# Nanobody design against an ABM domain-containing protein

The target was an ABM domain-containing protein from Rhodobacterales.

Target sequence: MSVLERVRFKTIPGTNEAAFLKAAEATSIWAKQQPGFMYRTLVKDGDHWEDLVYWNNEANAKAAGEAFVRAPENAELGAMIAPDTVVMSHLPQMHEAYAKGY

Starting nanobody, numbered sequentially along the chain: EVQLQESGGGLVQAGGSLRLSCAASGRTSSIYLIGWFRQAPGKEREFVAEIIWSSGSTYYADSVKGRFTISRDNAKNTVYLQMNSLKPEDTAVYYCAASLTYYTTAGYWGQGTQVTVSS

This is the structural model for those sequences.
Amino acid sequence: MSVLERVRFKTIPGTNEAAFLKAAEATSIWAKQQPGFMYRTLVKDGDHWEDLVYWNNEANAKAAGEAFVRAPENAELGAMIAPDTVVMSHLPQMHEAYAKGY
Amino acid sequence: EVQLQESGGGLVQAGGSLRLSCAASGRTSSIYLIGWFRQAPGKEREFVAEIIWSSGSTYYADSVKGRFTISRDNAKNTVYLQMNSLKPEDTAVYYCAASLTYYTTAGYWGQGTQVTVSS
């Protein structure tokens, strides 16, 4: 069953948004190479961000998380996040729909 | 709202062993991993070992591989660092720390426990 990995957080105060998005792009390049990666979007909600990643199953989502820690190209993103603000969950995808042509 | 309490530090002769404990309390279901870090006087804090809370997967700094073992006791919400073949360069304050996700730095830290290895 496909899962949504949902991570909600704040950046460290004063973080440059363009630098943050560039660091996120590096992690997307890495994530596209991981087994089971489907889709990622990073969105804002006021002073919070939500990082939403779809994986084809929970086992692949968890395996990607363990591999992420050891990939040096991923370190910059984590350093910009206020760590005591983080909430992470893996949520079963119960329904999906796409526009025509997707 | 995660609290971490270290114990088990002390003075030991080179070649000896110590076991450090890190007891987690509060919202322990939110923990993704627990790691051990150390800081010697005049040096930056360095990574020692970590364990993924759910899977039990472990990772070690090169300087401690083969000598230190990190483990978890599920019944006690406690993480251990078994330190064998201790060397004077292992002398430091050891901290346990918890991260709530795999790609952020640790958000919760213990107070630290002193380990001193005499030659």

Every structure here is a computed model, and every binding outcome is a prediction drawn from such models rather than a measurement.

Step 1. T101->N/G107->A changed the binder's CDR3, where T101 lay against target V86 and M88, and G107 grazed target P83 and D84. As modelled, the pair was a gain for binding, and it became the template. N101 kept the threonine's partners, while A107 only brushed P83. Binder L33 now reached target V69, and binder T104 shifted from target V86 to P83, although binder Y59 lost its hydrogen bond to target E66. Alanine may have steadied the loop, being less flexible than glycine, but neither substitution was tested alone.

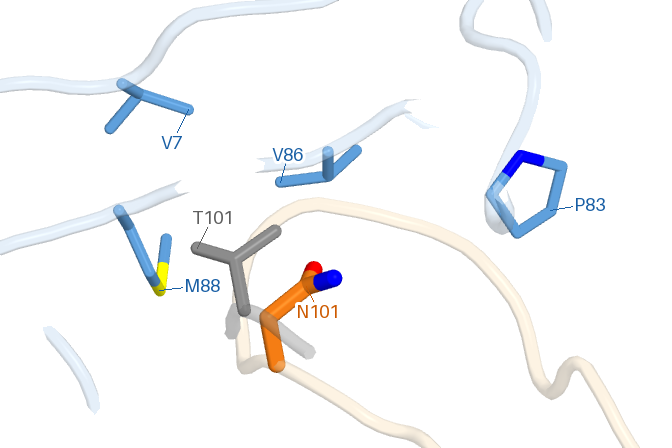
T101->N beside target V7, P83, V86 and M88, with the old side chain gray, the new one orange and target residues blue. Dashes in these pictures mark polar contacts in a single prediction; only those that persist from model to model count as bonds in the text.

Step 2. S55->N replaced a CDR2 serine that hydrogen-bonded to E66 on a target helix. Following this substitution, the complex showed severely impaired predicted binding, and the template stayed as it was. The variant could not be placed reliably on the target. Asparagine can also donate hydrogen bonds, so the short reach of serine may have mattered as much as its polarity.

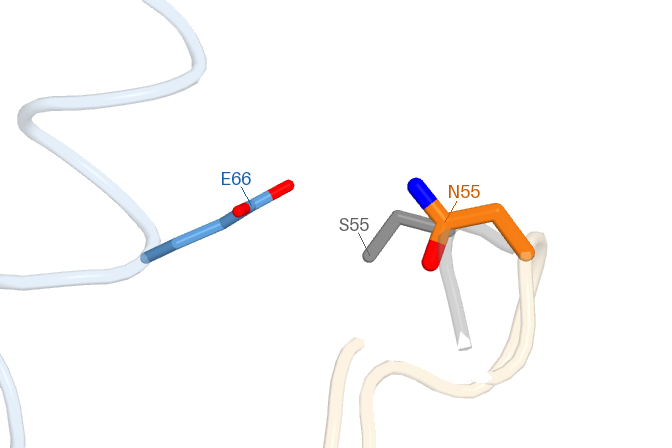
S55->N with target E66.

Step 3. E50->S/Y103->W altered CDR2 and CDR3 together. Binder E50 only skimmed target V69 and R70, whereas Y103 sat among target V7, F9, F68, L77, I81 and M88 and hydrogen-bonded to target D51. For this variant, the predicted strength of binding shrank sharply, and it was dropped. No dependable arrangement of the complex emerged. The well-enclosed tyrosine seemed the likelier source of trouble, though this step could not separate the two substitutions.

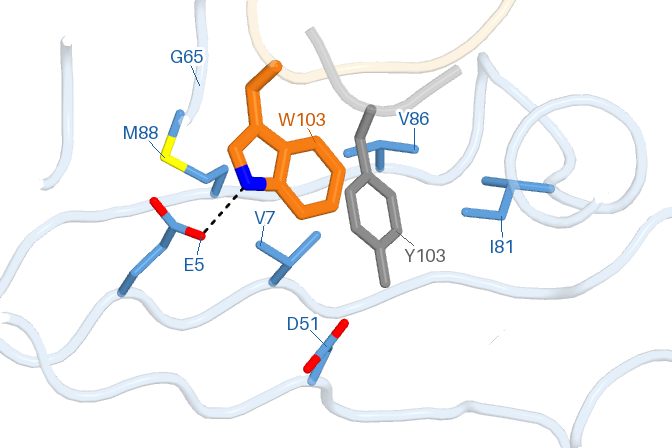
Y103->W with target E5, V7, D51, G65, I81, V86 and M88.

Step 4. Y103->W was then made alone, exchanging the tyrosine in that largely hydrophobic pocket while keeping binder E50. It greatly weakened predicted binding to the target and was not kept. The binding mode was again uncertain, so tryptophan was enough to cause such a loss without E50->S. Its wider ring probably fitted the pocket poorly, and it lacked the hydroxyl that tyrosine offered to target D51.

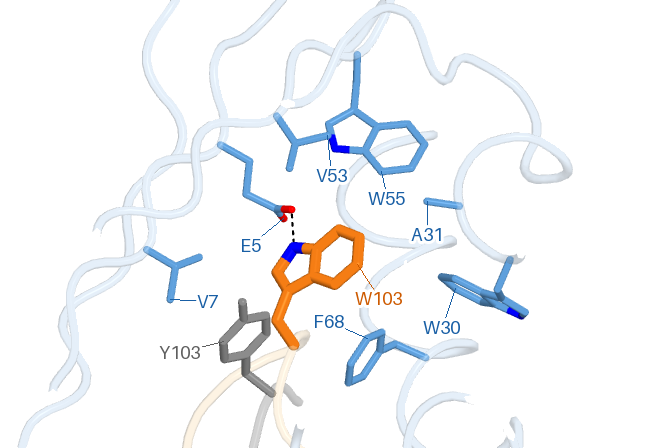
Y103->W with target E5, V7, W30, A31, V53, W55 and F68.

Step 5. Y103->S put a small polar residue in place of the same tyrosine, which had spanned the pocket from target F68 to D51. With serine present, the binder's hold on the target was expected to loosen drastically, and the template kept Y103. The model did not settle on a trustworthy complex. Serine has a hydroxyl, but presumably could neither carry it as far as D51 nor fill the space left by the ring.

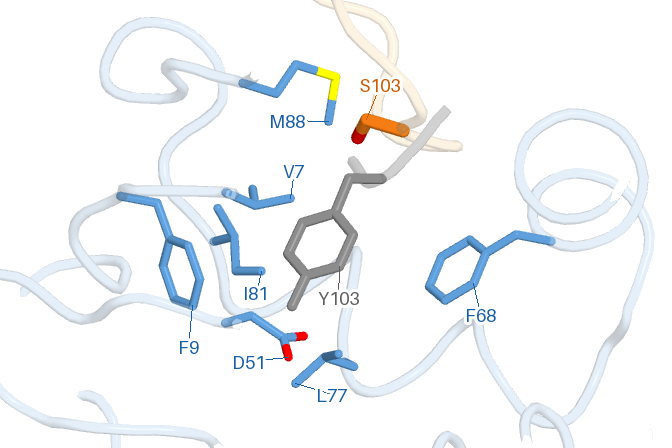
Y103->S laid onto the template's pose, with target V7, F9, D51, F68, L77, I81 and M88.

Step 6. A107->W enlarged the CDR3 alanine that lightly touched target P83. The computed verdict was strongly destabilizing for binding, and the alanine stayed. The variant's position on the target was left in doubt. Glycine and alanine had both been accommodated here, which suggested that a bulky ring crowded P83 or disturbed the binder's own loop.

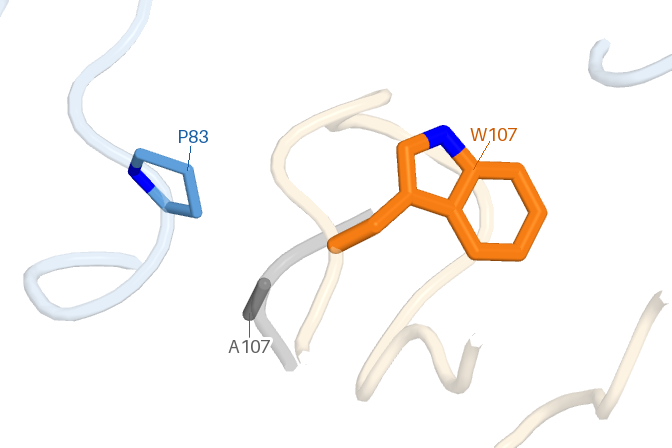
A107->W laid onto the template's pose, with target P83.

Step 7. L33->V shortened the CDR1 leucine that rested on V69 of the target helix. By the prediction, this was a large loss for binding, and it was not carried forward. No credible bound structure was obtained. Valine is hydrophobic too, but it branches closer to the backbone and was probably too short to reach V69.

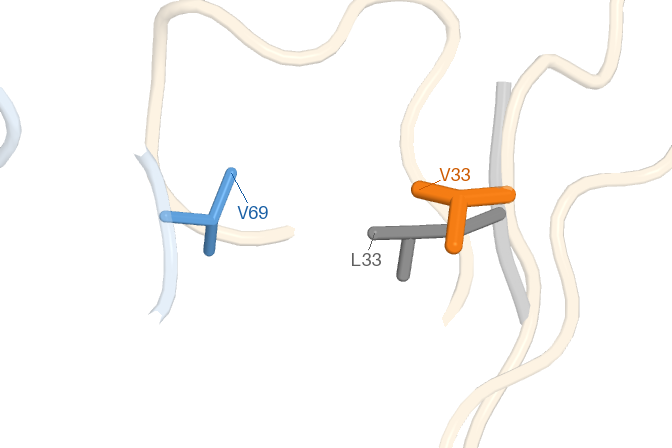
L33->V with target V69.

Step 8. N101->R introduced a long, positively charged side chain where the binder's asparagine met target V86 and M88. Following the substitution, the complex showed much poorer predicted binding, so N101 was retained. The docking was too uncertain to assign new contacts. Threonine and asparagine are both compact and neutral, and arginine's length or charge may have been ill suited to this nonpolar patch.

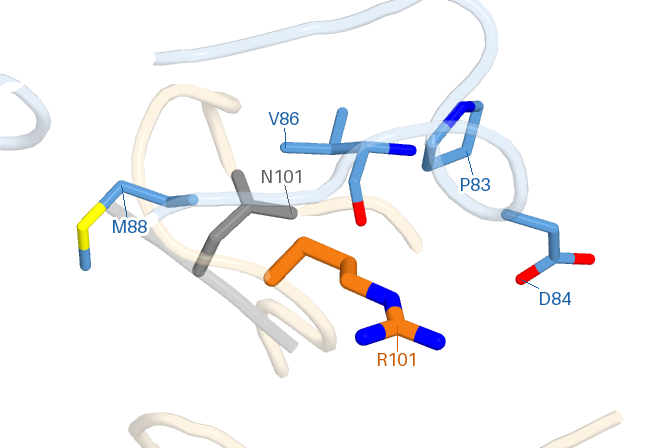
N101->R with target P83, D84, V86 and M88.

Step 9. T105->L replaced a CDR3 threonine that made only glancing contact with target G78, A79 and P83. For the leucine variant, the computed strength of binding fell steeply, and the template was unchanged. The complex could not be modelled with confidence. Such light contacts did not explain so large an effect, although threonine may have helped shape the loop that carried Y103.

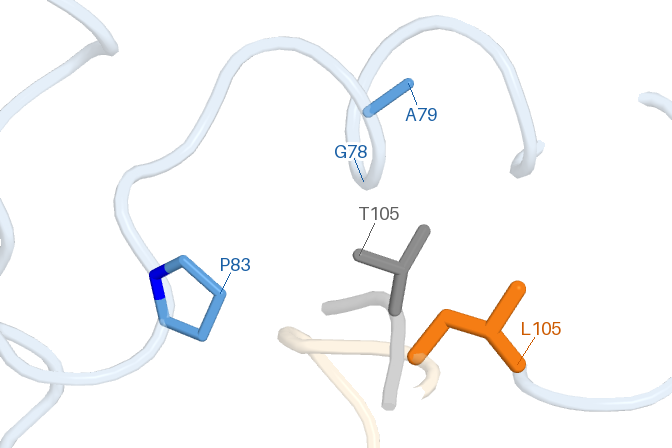
T105->L laid onto the template's pose, with target G78, A79 and P83.

Step 10. S57->Y/Y103->T changed a CDR2 serine that hydrogen-bonded to target E66, along with the tyrosine filling the pocket by target D51. The pair severely weakened predicted binding and was discarded. It yielded no reliable binding mode. Given step 5, a small residue at 103 could have accounted for the loss, so little was learned about position 57.

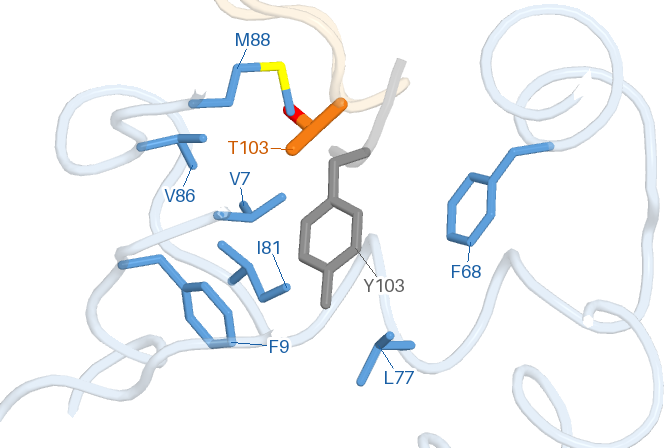
Y103->T laid onto the template's pose, with target V7, F9, F68, L77, I81, V86 and M88.

Step 11. I52->F/Y102->H involved binder I52, which leaned on target E66, and binder Y102, which hydrogen-bonded to target E5 and lay against G65, F68 and M88. With both substitutions present, the binder's hold was expected to tighten, and this variant became the template. F52 touched target V69 as well as E66, while H102 preserved the tyrosine's contacts, including the hydrogen bond. Binder Y32 met target M88 and binder F47 met target R70, though Y103 lost touch with target F68. Broader coverage of the helix by phenylalanine was a plausible cause, but the histidine could also have contributed.

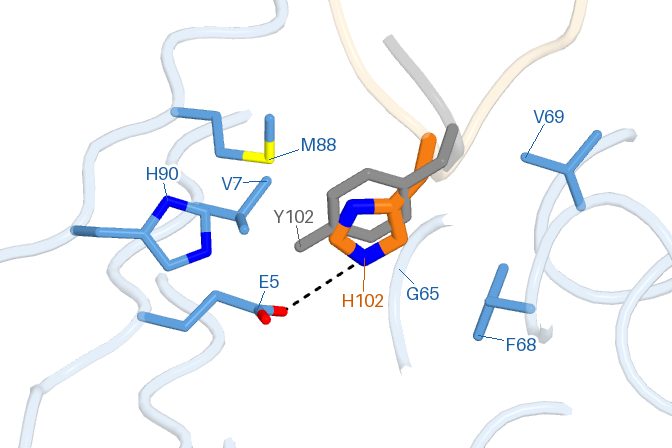
Y102->H with target E5, V7, G65, F68, V69, M88 and H90.

Step 12. L33->F/E50->M changed the binder leucine on target V69 and the binder glutamate, which in the current template formed a salt bridge with target R70. The computed verdict was stabilizing for binding, and both were carried forward. F33 stayed on V69, and M50 lay against R70. Binder Y32 also reached V69 and Y103 picked up target F68 and L77, while the F47 contact with R70 and the S57 hydrogen bond to target E66 disappeared. The salt bridge was evidently dispensable in this combination, perhaps because nonpolar packing over the helix outweighed an exposed charge pair.

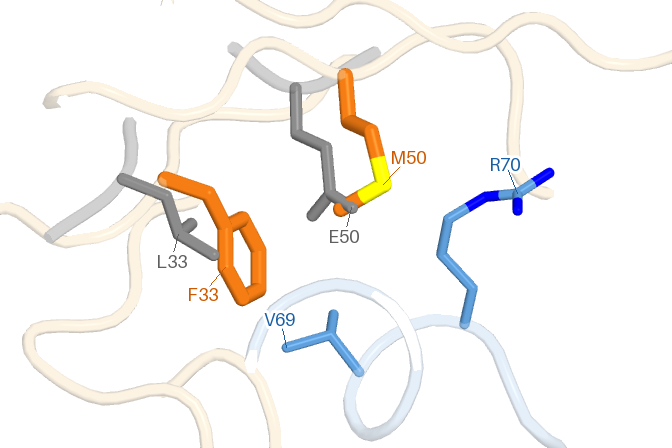
L33->F/E50->M with target V69 and R70.

Step 13. F52->Y/S55->M altered the CDR2 phenylalanine covering target E66 and V69, and the serine hydrogen-bonded to E66. As modelled, the pair was a heavy loss for binding, and the template stood. No convincing complex was found. Methionine could not replace the serine's hydrogen bond, and the result agreed with the sensitivity of position 55 in step 2, but the added hydroxyl at 52 might also have interfered.

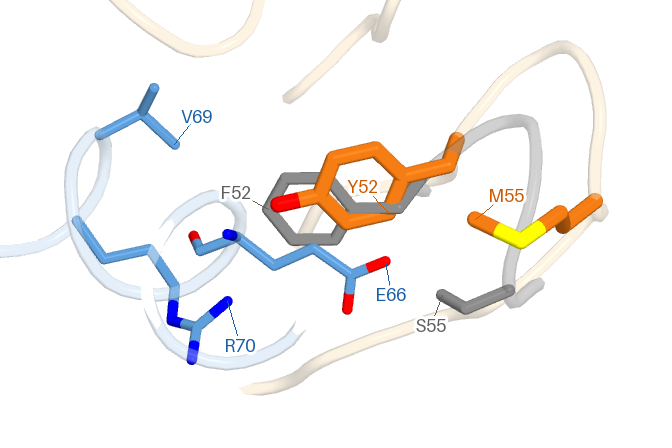
F52->Y/S55->M with target E66, V69 and R70.

Step 14. T104->V swapped a hydroxyl for a methyl group on the CDR3 residue lying against target I81 and P83. Following the swap, the complex showed essentially unchanged predicted binding, and the template kept threonine. V104 touched the same residues, and binder E1 came near the like-charged target D84. Since valine and threonine are nearly the same shape, this position appeared to depend more on shape than on the hydroxyl.

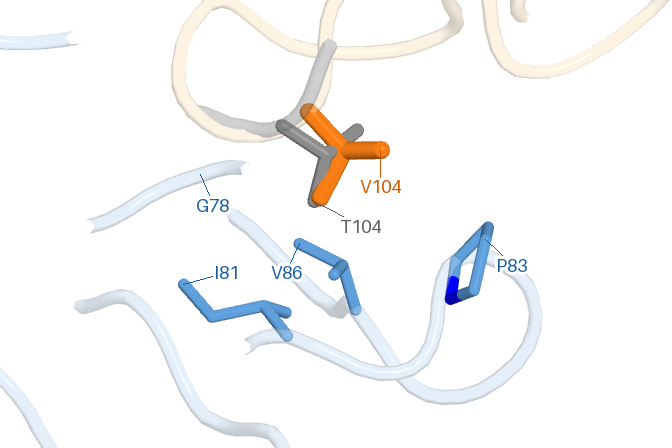
T104->V with target G78, I81, P83 and V86.

Step 15. F33->Y added a hydroxyl to the CDR1 ring resting on target V69. For this variant, the predicted strength of binding grew, and it became the template. Y33 remained on V69, while binder Y32 lost that contact. In CDR3, T105 settled against target G78 and formed a hydrogen bond with it, backbone to backbone. The new hydroxyl had no evident partner on the target, so its benefit may have been indirect, through the seating of CDR3.

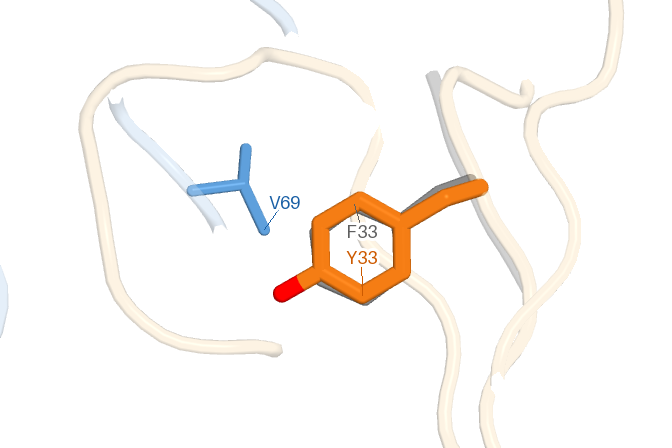
F33->Y with target V69.

Step 16. Y33->V/Y59->V replaced two binder tyrosines, the CDR1 one on target V69 and the CDR2 one on target R70. The pair weakened predicted binding to the target and was not kept. V59 still touched R70, but V33 had no consistent partner. Binder H102 lost its hydrogen bond to target E5, and T105 moved from target G78 to V69. New hydrogen bonds to R70 from binder S57 and the T58 backbone apparently did not compensate. Valine's short reach at 33 fitted step 7, while the share due to V59 remained unclear.

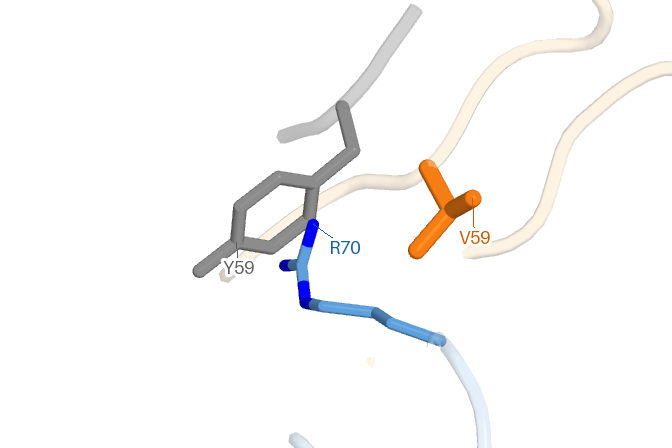
Y59->V with target R70.

Step 17. Y59->W enlarged the CDR2 aromatic residue lying against target R70. With tryptophan present, the binder's hold was expected to tighten, and the variant became the template. W59 stayed on R70, and binder S57 regained its hydrogen bond to target E66. The broad indole ring probably offered a better surface for arginine's long side chain and flat, charged tip.

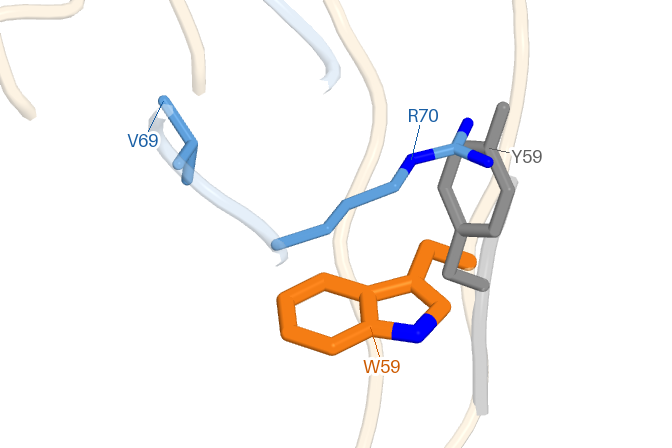
Y59->W with target V69 and R70.

Step 18. Y33->S/Y103->F changed the binder tyrosine on target V69 and the pocket tyrosine hydrogen-bonded to target D51. The computed verdict was strongly destabilizing for binding, and the template was retained. S33 made no lasting contact with the target. F103 still occupied the pocket and touched target F68, but lost L77, M88 and the hydrogen bond to D51. The hydrogen bonds from binder H102 to target E5 and from binder T105 to target G78 also vanished, and a few new packing contacts did not make up for them. Both the short residue at 33 and the missing hydroxyl at 103 were plausible causes, and the pairing left their shares unresolved.

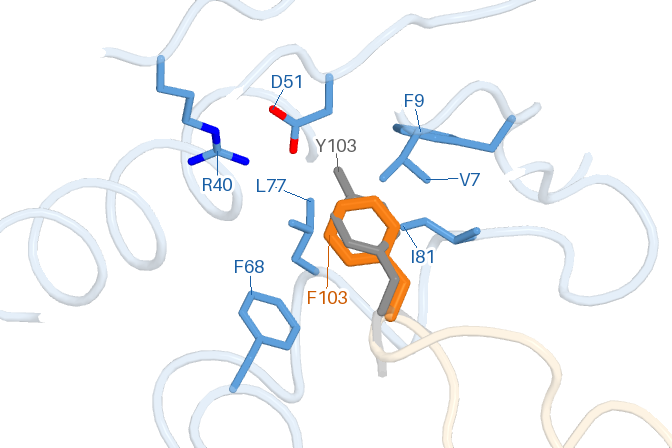
Y103->F with target V7, F9, R40, D51, F68, L77 and I81.

The best design overall came from step 17. It carried L33->Y/E50->M/I52->F/Y59->W/T101->N/Y102->H/G107->A and was predicted to bind far better than the starting nanobody, with a confidently modelled interface.

Final sequence: EVQLQESGGGLVQAGGSLRLSCAASGRTSSIYYIGWFRQAPGKEREFVAMIFWSSGSTWYADSVKGRFTISRDNAKNTVYLQMNSLKPEDTAVYYCAASLNHYTTAAYWGQGTQVTVSS

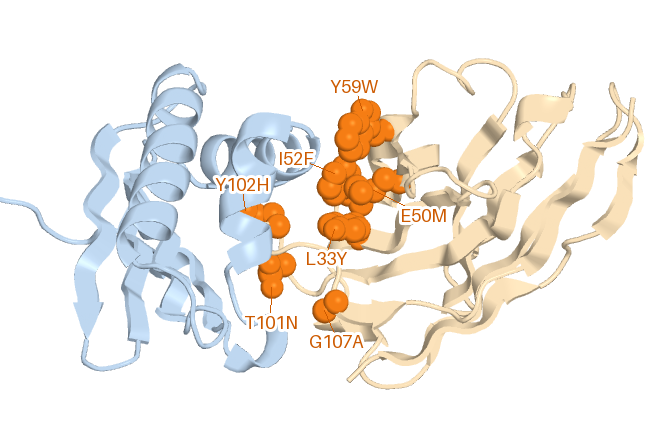
The whole final complex, with the target pale blue, the binder pale orange and the side chains that differ from the start as orange spheres.

The predictions favored a CDR3 anchored by Y103, with its ring among target V7, F9, L77, I81 and M88 and its hydroxyl bonded to target D51. Beside it, they accepted tyrosine or histidine at 102, each able to hydrogen-bond to target E5 while lying on G65, F68 and M88. The surrounding binder positions suited compact, neutral residues: asparagine at 101 by target M88, threonine or valine at 104 by I81, threonine at 105 along G78 and A79, and alanine at 107 by P83.

Over the target helix bearing E66, V69 and R70, the predictions favored broad aromatic and nonpolar side chains. Binder Y33 on V69 and W59 on R70 were each supported by a single substitution, whereas M50 and F52, both on V69 in the final model, arrived in pairs. Binder S55 and S57 supplied short hydrogen-bond donors to E66, and a salt bridge to R70 was not required.

The predictions argued against replacing binder Y103 or S55, placing a short side chain at 33, or putting a large one at 101, 105 or 107. Added bulk paid off over the helix, while the CDR3 site appeared to need a close fit.